The site considered here, on immunity protein 8 of a Chryseobacterium polymorphic toxin system, posed a problem of mixed chemistry. Its strands and loops set hydrophobic side chains among amides, carboxylates and exposed backbone, so a binder had to cover nonpolar surface without leaving polar groups unpaired.

The target had the sequence: MALPKKTSKIITVNNIKYSWMASGNDDIIYLIICLKESPGQKLLASFNYVNIFENDIVEVQIIPSIVKQVIEYAINKGWNPYKKGKEFNIGTMNDLINYTT

The starting binder, a nanobody, had the sequence: QVQLQESGGGLVQAGGSLRLSCAASGSTSNIIIMGWYRQAPGKQRELLASIIVNGRAAYADSVKDRFTISRDNAKNTVYLQINSLKPEDTAVYYCNSRRGYRLRSKDQYWGQGTQVTVSS

Folding the sequences together gives this model.
Amino acid sequence: MALPKKTSKIITVNNIKYSWMASGNDDIIYLIICLKESPGQKLLASFNYVNIFENDIVEVQIIPSIVKQVIEYAINKGWNPYKKGKEFNIGTMNDLINYTT
Amino acid sequence: QVQLQESGGGLVQAGGSLRLSCAASGSTSNIIIMGWYRQAPGKQRELLASIIVNGRAAYADSVKDRFTISRDNAKNTVYLQINSLKPEDTAVYYCNSRRGYRLRSKDQYWGQGTQVTVSS
């Protein structure tokens, strides 16, 4: 099932269009990704909030470069965006992102 | 293995300013947060300012009107502009980096520190 059009964004990675959306709950940001057209298995990634100061926590802002890295990593780990199936939960991604690009 | 090198400390008159720099090298690609601490003789090390990859920053109340943290993600370098310096700001200033998302991250790294001495 496609992601909601009003709350999702589009990204092109290696000439393939994906829909993605991010939403926060209980100090975790969930990133959901699928193909833009004829989606199969959804991809789920998680990002924990970061302690910026003693009692202050903040989100890591989900930007296109992060989404691209999540997509590429997930395909390498066996996510197949074309095949129907249960959501592919790749887990917490905070420590697997290159933040310098 | 991350190495941090502070620079920019020195002797300065009260009311003056310094800009501290901290360059990170090594396995730096997934560092989420960098920060500045200081420790005066006989006192506990205190967190002054932190900044995350998107540029959002937080400050200790005692310094937020005088200190500004900034970051260059491409160079993995953070800066601390310290203005209106007072003798009580005299301390060793330490850079810190971490890639954990909780306050008690196991992947913390510290520089050797840079001395700031403020004379009246």

All structures and changes in binding were computed, and none was measured in the laboratory. Residues were numbered sequentially, without an antibody numbering scheme. In the starting model, the binder's CDR1 loop lay against target Asp95, Asn98 and Tyr99, CDR2 covered target Ile52, Phe53 and Val58, and CDR3 paired with the backbone of target Asn51. Each candidate was compared with the parent sequence, the best design up to that point, and replaced it only if predicted to be better.

Following the edits of asparagine 30 to arginine in CDR1 and tyrosine 101 to histidine in CDR3, predicted binding was reduced. The candidate could not be placed reliably. In the parent sequence, Asn30 had hydrogen-bonded to the backbone of target Asp95, while Tyr101 had hydrogen-bonded to target Asn48 and rested against target Val50 and Asn94. The more polar histidine may have covered that valine poorly.

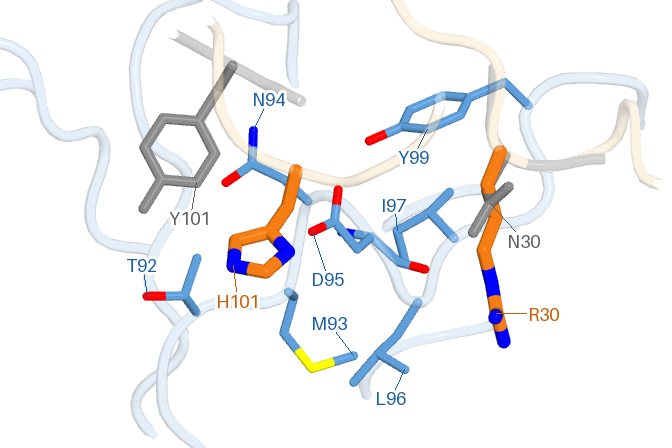
Tyrosine 101 to histidine and asparagine 30 to arginine, laid onto the earlier pose, with old side chains gray, new ones orange and target residues, including Asn94 and Asp95, blue. Only one of the repeated predictions is pictured each time, with dashes for its possible hydrogen bonds; the discussion ignores those that don't recur across predictions.

Changing asparagine 30 to arginine, asparagine 54 to tyrosine in CDR2 and tyrosine 101 to valine raised predicted affinity, and all three edits were kept. Asn54 had only grazed the target, whereas Tyr54 lay against target Gln61, Ile63, Ile66 and Tyr99, a largely hydrophobic patch suited to a ring. Val101 gave up the hydrogen bond to target Asn48 but retained the contact with Val50 and the backbone pairing with Asn51. Arg30 made only slight contact, and binder Arg104 gained a salt bridge to target Glu54. Tyr54 was a plausible source of the gain, though it was not isolated.

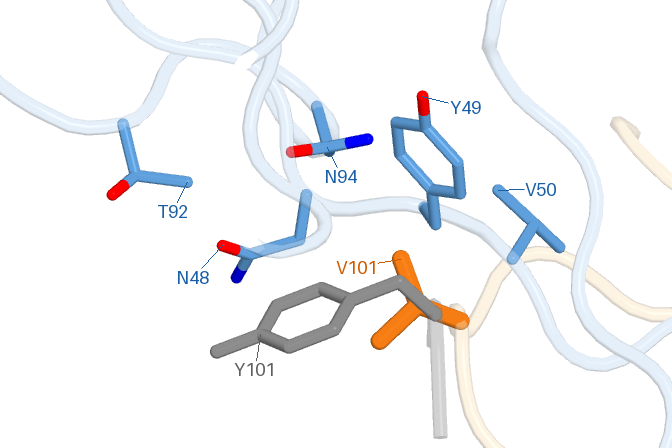
Tyrosine 101 to valine beside target Asn48, Val50 and Asn94.

With valine 53 to histidine, tyrosine 54 to leucine and alanine 57 to aspartate applied in CDR2, expected binding was sharply reduced. No dependable complex emerged. Binder Val53 and Tyr54 had both touched target Tyr99, so a polar imidazole and the loss of the neighbouring ring may together have disturbed that packing.

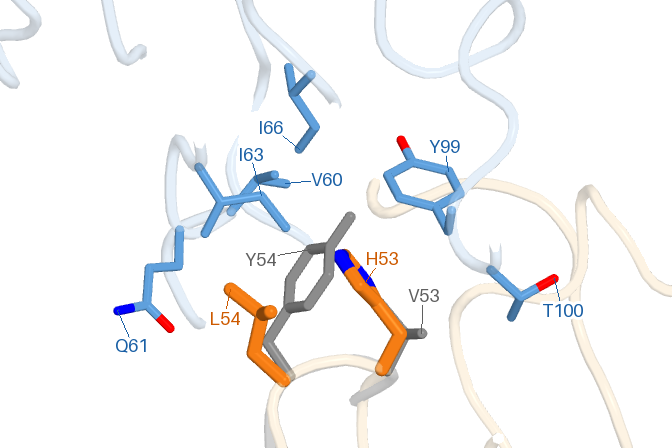
Tyrosine 54 to leucine and valine 53 to histidine, laid onto the earlier pose near target Ile63, Ile66 and Tyr99.

The binder with threonine 28 to serine and isoleucine 32 to phenylalanine in CDR1, plus serine 50 to isoleucine in CDR2, was predicted to underperform the parent sequence. Its pose shifted. Phe32 kept target Val50 but exchanged Tyr99 for Asp26, and Ile50, lacking a hydroxyl, replaced a hydrogen bond to the backbone of target Ile52 with nonpolar contact. Binder Arg98 also lost its bond to the backbone of target Asn51. Added hydrophobic bulk apparently did not compensate for these losses.

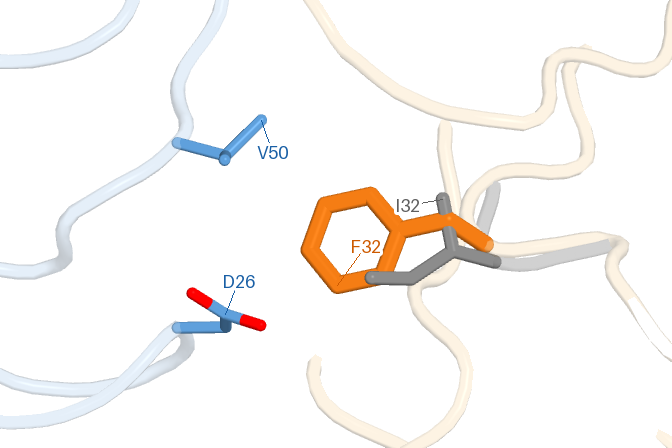
Isoleucine 32 to phenylalanine near target Asp26 and Val50, with the old binder laid onto the new pose.

Given serine 29 to tryptophan in CDR1 and glycine 100 to arginine in CDR3, the binder was expected to bind far worse. Its position was uncertain. Ser29 had hydrogen-bonded to target Asn98 and paired with the backbone of Tyr99, and Gly100 had sat just within reach of target Val50. Either bulky replacement could have crowded its surroundings.

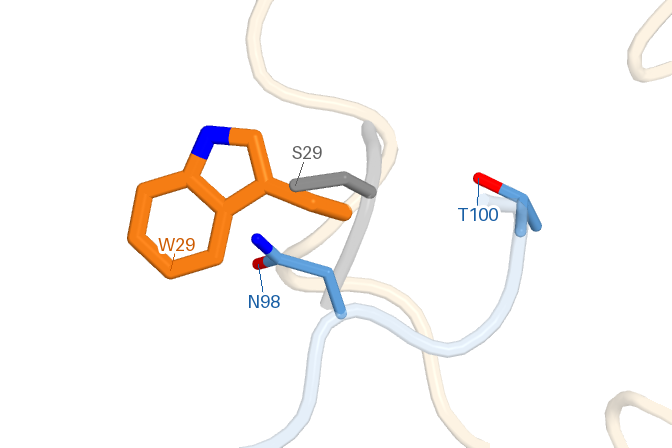
Serine 29 to tryptophan, laid onto the earlier pose near target Asn98 and Thr100.

In the candidate combining glycine 100 to arginine with leucine 103 to valine, both in CDR3, modelled recognition was far poorer than in the parent sequence. The binder adopted a different pose in which neither residue held a consistent contact, whereas Leu103 had lain against target Glu54. Arg100 was common to this candidate and the previous one, suggesting that the loop needed glycine's small size or flexibility.

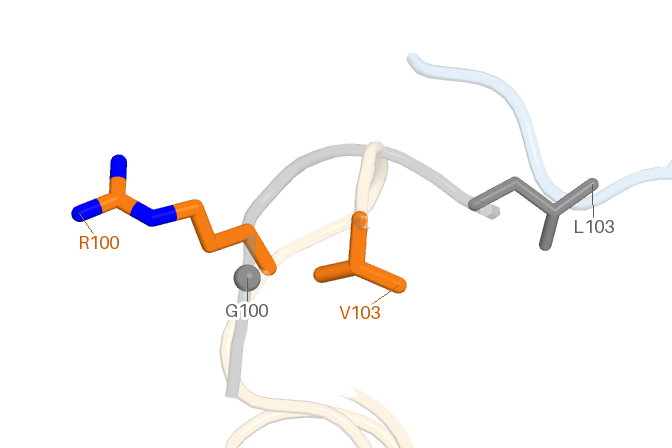
Leucine 103 to valine and glycine 100 to arginine, with the old binder laid onto the new pose and no target residue near enough to draw.

After isoleucine 51 to phenylalanine and arginine 56 to tryptophan in CDR2, with arginine 98 to leucine in CDR3, predicted binding fell steeply. No trustworthy arrangement was found. Binder Ile51 had been peripheral, but Arg56 had formed a salt bridge with target Asp56, and Arg98 a hydrogen bond to the backbone of target Asn51. Their hydrophobic replacements offered no positive charge, and the leucine side chain no donor.

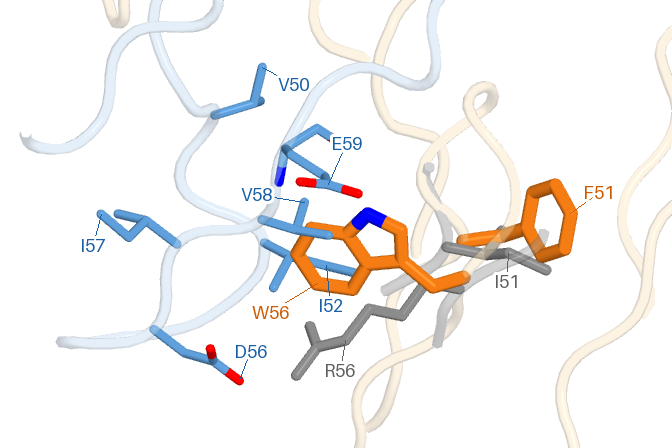
Arginine 56 to tryptophan and isoleucine 51 to phenylalanine, laid onto the earlier pose near target Ile52, Asp56 and Val58.

The combination of isoleucine 52 to valine and alanine 57 to aspartate in CDR2 with arginine 102 to phenylalanine in CDR3 lowered predicted affinity. Val52 still met target Val50 and Val58, while binder positions 57 and 102 were marginal before and after. The local contacts thus explained little, although elsewhere binder Ser29 lost its hydrogen bond to target Asn98 and binder Ile33 parted from target Val50.

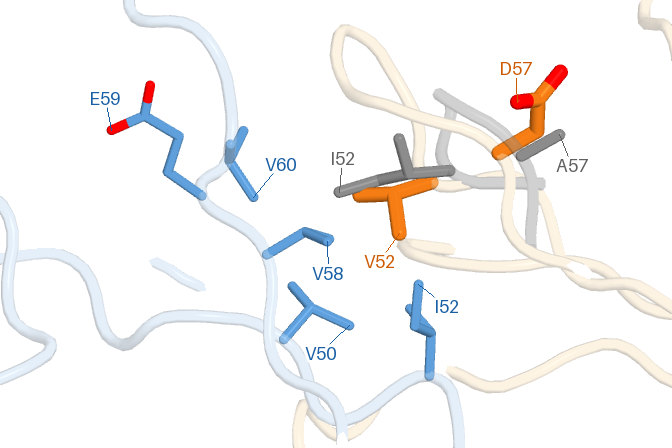
Isoleucine 52 to valine and alanine 57 to aspartate near target Val50, Ile52 and Val58.

With tyrosine 54 to glutamate and arginine 56 to asparagine applied, binding was predicted to be greatly reduced. The model gave no reliable placement. The edits would have brought a carboxylate toward target Ile63 and Ile66, where it was presumably costly to desolvate, and removed the charge that paired with target Asp56.

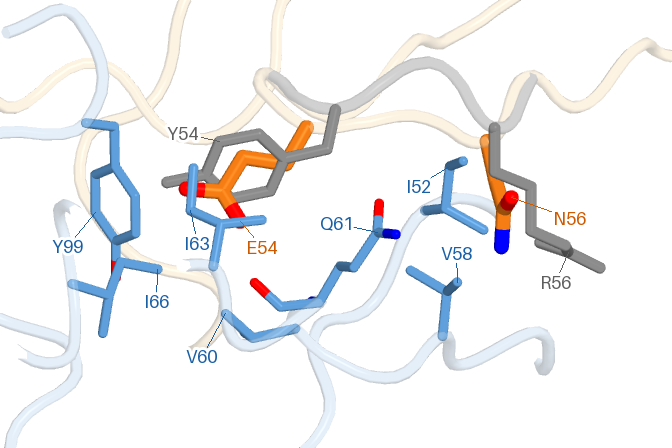
Tyrosine 54 to glutamate and arginine 56 to asparagine, laid onto the earlier pose near target Val58, Ile63 and Ile66.

The binder with serine 29 to arginine and isoleucine 33 to valine, both in CDR1, was predicted to outbind the parent sequence, and it took that role. Arg29 lacked serine's hydrogen bond to target Asn98 but extended along Thr100 and Thr101, adding backbone pairing with Thr100. Val33 kept target Ile52 and released Val50. The gain plausibly came from a long, flexible side chain following the target's C-terminal tail, as a rigid tryptophan might not have done.

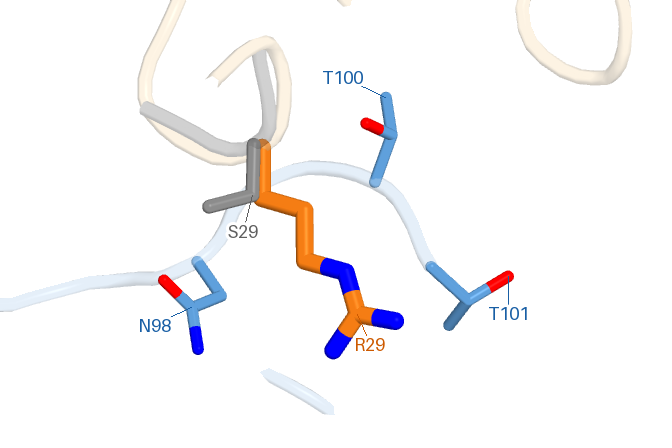
Serine 29 to arginine beside target Asn98, Thr100 and Thr101.

Given isoleucine 32 to leucine and arginine 56 to tyrosine, the binder was expected to bind much as before, and neither edit was adopted. Leu32 touched target Val50 and Tyr99 as isoleucine had. Tyr56 traded the salt bridge with target Asp56 for contact with target Ile52 while keeping Val58, which suggested that the ion pair was dispensable.

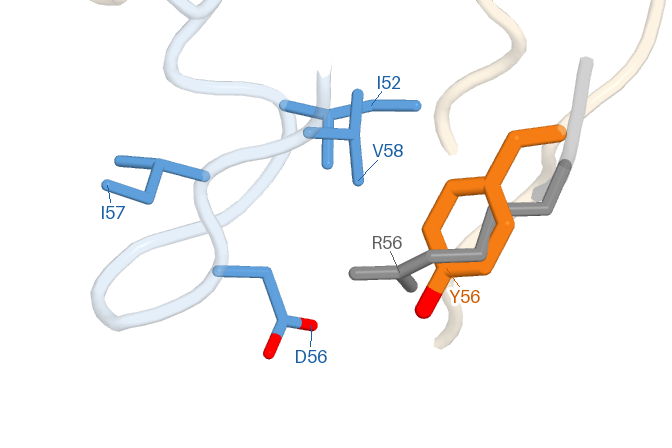
Arginine 56 to tyrosine near target Ile52, Asp56 and Val58.

In the candidate with arginine 29 to asparagine and tyrosine 54 to tryptophan, modelled recognition was poorer. The shorter Asn29 no longer reached target Thr100 or Thr101. Trp54 met target Val60, Gln61 and Tyr99, but lost Ile63 and the hydrogen bond that Tyr54 by then made to the backbone of target Tyr99. Either loss could have been responsible.

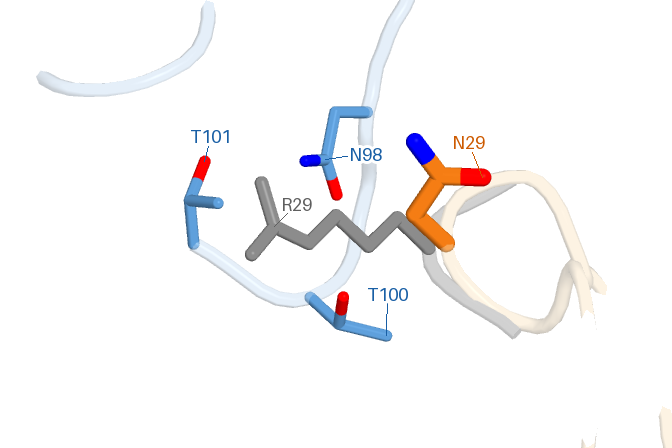
Arginine 29 to asparagine beside target Asn98, Thr100 and Thr101.

Following serine 50 to threonine and tyrosine 54 to serine, predicted binding was severely reduced. The complex could not be modelled with confidence. Both binder positions kept a hydroxyl, but Ser54 was probably too short to span the patch around target Ile63, and threonine's methyl group may have hindered the bond to the backbone of target Ile52.

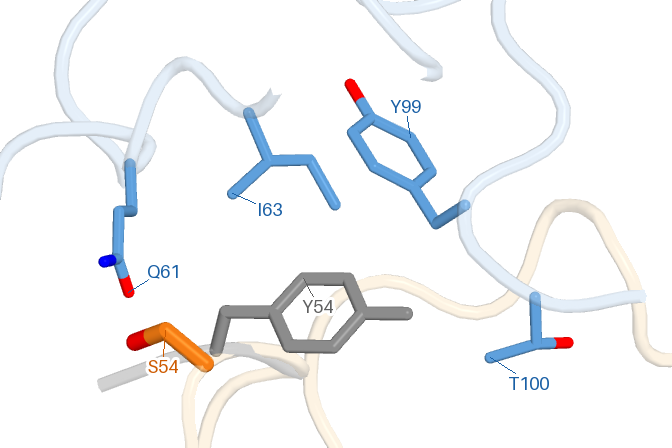
Tyrosine 54 to serine, laid onto the earlier pose near target Gln61, Ile63 and Tyr99.

Changing isoleucine 32 to leucine and isoleucine 52 to leucine raised predicted affinity, and both edits entered the parent sequence. Leu32 preserved the contacts with target Val50 and Tyr99. Leu52 kept target Val50 but moved from Val58 to Val60, which binder Tyr54 now also touched, while binder Arg56 lost its salt bridge. Since Leu32 had brought no net gain alongside Tyr56, the likelier explanation was that branching farther from the backbone fitted Leu52 better between the target's valines.

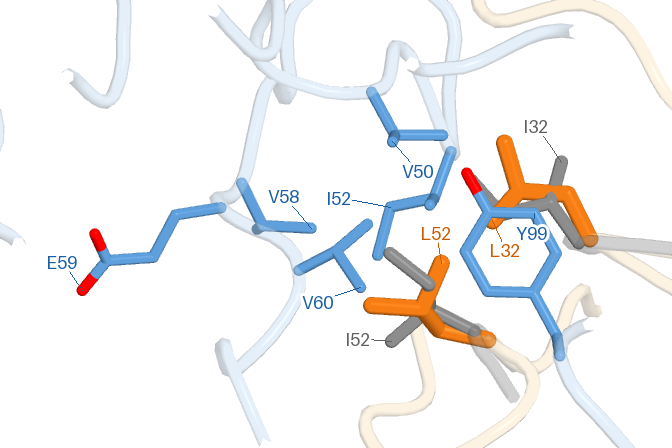
Isoleucine 52 to leucine and isoleucine 32 to leucine among target Val50, Val58, Val60 and Tyr99.

With serine 50 to aspartate and arginine 56 to phenylalanine applied, expected binding dropped markedly. No credible pose was obtained. Ser50 had bonded to the backbone of target Ile52, and a carboxylate there would have been hard to accommodate among nonpolar groups. Arg56 had retained only its contact with target Val58, and an aromatic residue had been tolerated in its place, so suspicion fell mainly on the aspartate.

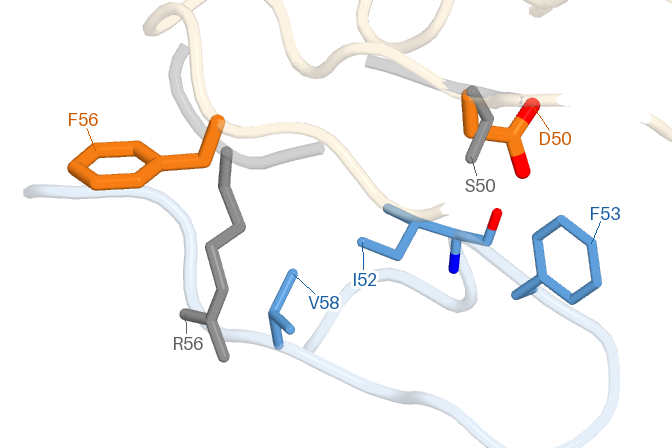
Arginine 56 to phenylalanine and serine 50 to aspartate, laid onto the earlier pose near target Ile52, Phe53 and Val58.

The binder with serine 50 to glycine, leucine 52 to glycine and tyrosine 59 to arginine, all in CDR2, was predicted to fall far short of the parent sequence. Its placement was unresolved. The glycines removed the hydroxyl that bonded to target Ile52 and the side chain covering target Val50 and Val60, and may have loosened the loop. Tyr59 had only brushed target Phe53.

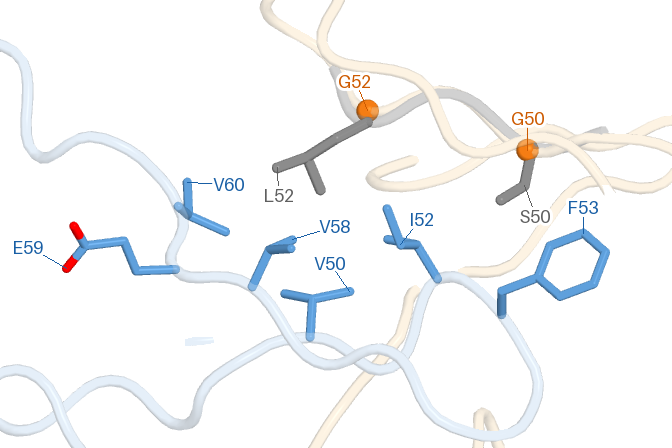
Leucine 52 to glycine and serine 50 to glycine, laid onto the earlier pose near target Val50, Ile52 and Val60.

Given leucine 32 to histidine and arginine 56 to tyrosine, the binder was expected to bind far worse. His32 kept target Tyr99 but lost Val50, binder Leu52 left target Val60, and binder Tyr54 lost its hydrogen bond to target Tyr99. Tyr56 added contact with target Ile52 and a hydrogen bond to Asp56. Because Tyr56 had been tolerated earlier, the likelier cause was a polar ring intruding on the hydrophobic cluster.

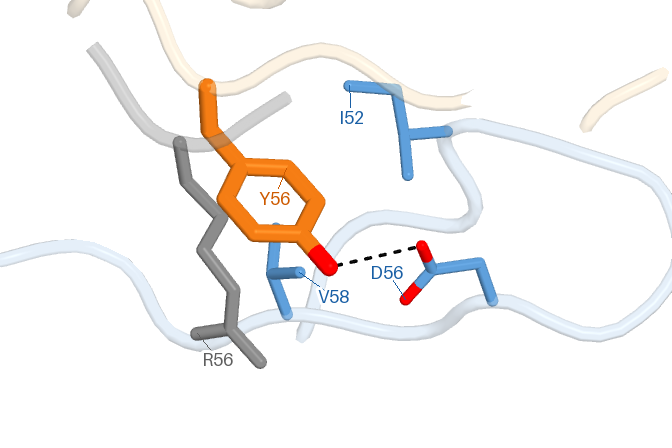
Arginine 56 to tyrosine beside target Ile52, Asp56 and Val58.

The best design overall carried Arg29, Arg30, Leu32, Val33, Leu52, Tyr54 and Val101. Its interface was modelled with confidence, and it was predicted to bind far better than the starting nanobody.

Its sequence was: QVQLQESGGGLVQAGGSLRLSCAASGSTRRILVMGWYRQAPGKQRELLASILVYGRAAYADSVKDRFTISRDNAKNTVYLQINSLKPEDTAVYYCNSRRGVRLRSKDQYWGQGTQVTVSS

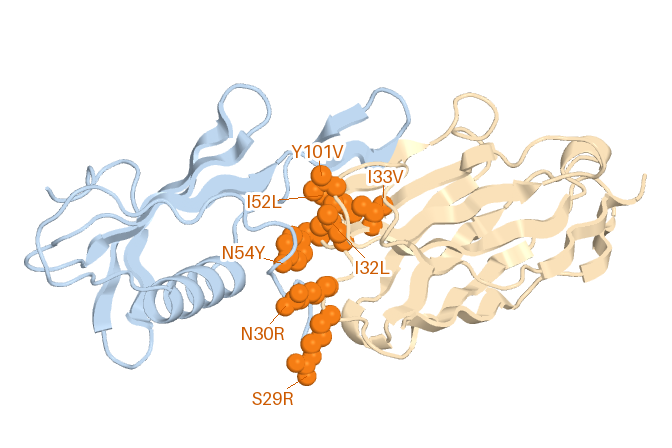
The final complex, with the target pale blue, the binder pale orange and side chains that differ from the start as orange spheres.

The predictions favored a hydrophobic centre over target Val50, Val60, Ile63 and Tyr99, formed by aliphatic side chains at binder positions 32, 52, 53 and 101 and a tyrosine at 54 that both packed and hydrogen-bonded. Around it, they favored engagement of the target's backbone: binder Ser50 with Ile52, binder Arg98 and Val101 with Asn51, and a long arginine at binder position 29 along Tyr99 to Thr101. Binder Leu47, Ala58 and Ala60 covered target Phe53, and binder Arg104 paired with target Glu54, whereas the salt bridge from binder position 56 appeared optional. The changes to avoid, inferred from edits always made in combination, were histidine in the hydrophobic centre, phenylalanine at binder position 32, arginine in place of binder Gly100, glycine or valine at 52, and any of the tested replacements for binder Ser50 or Tyr54.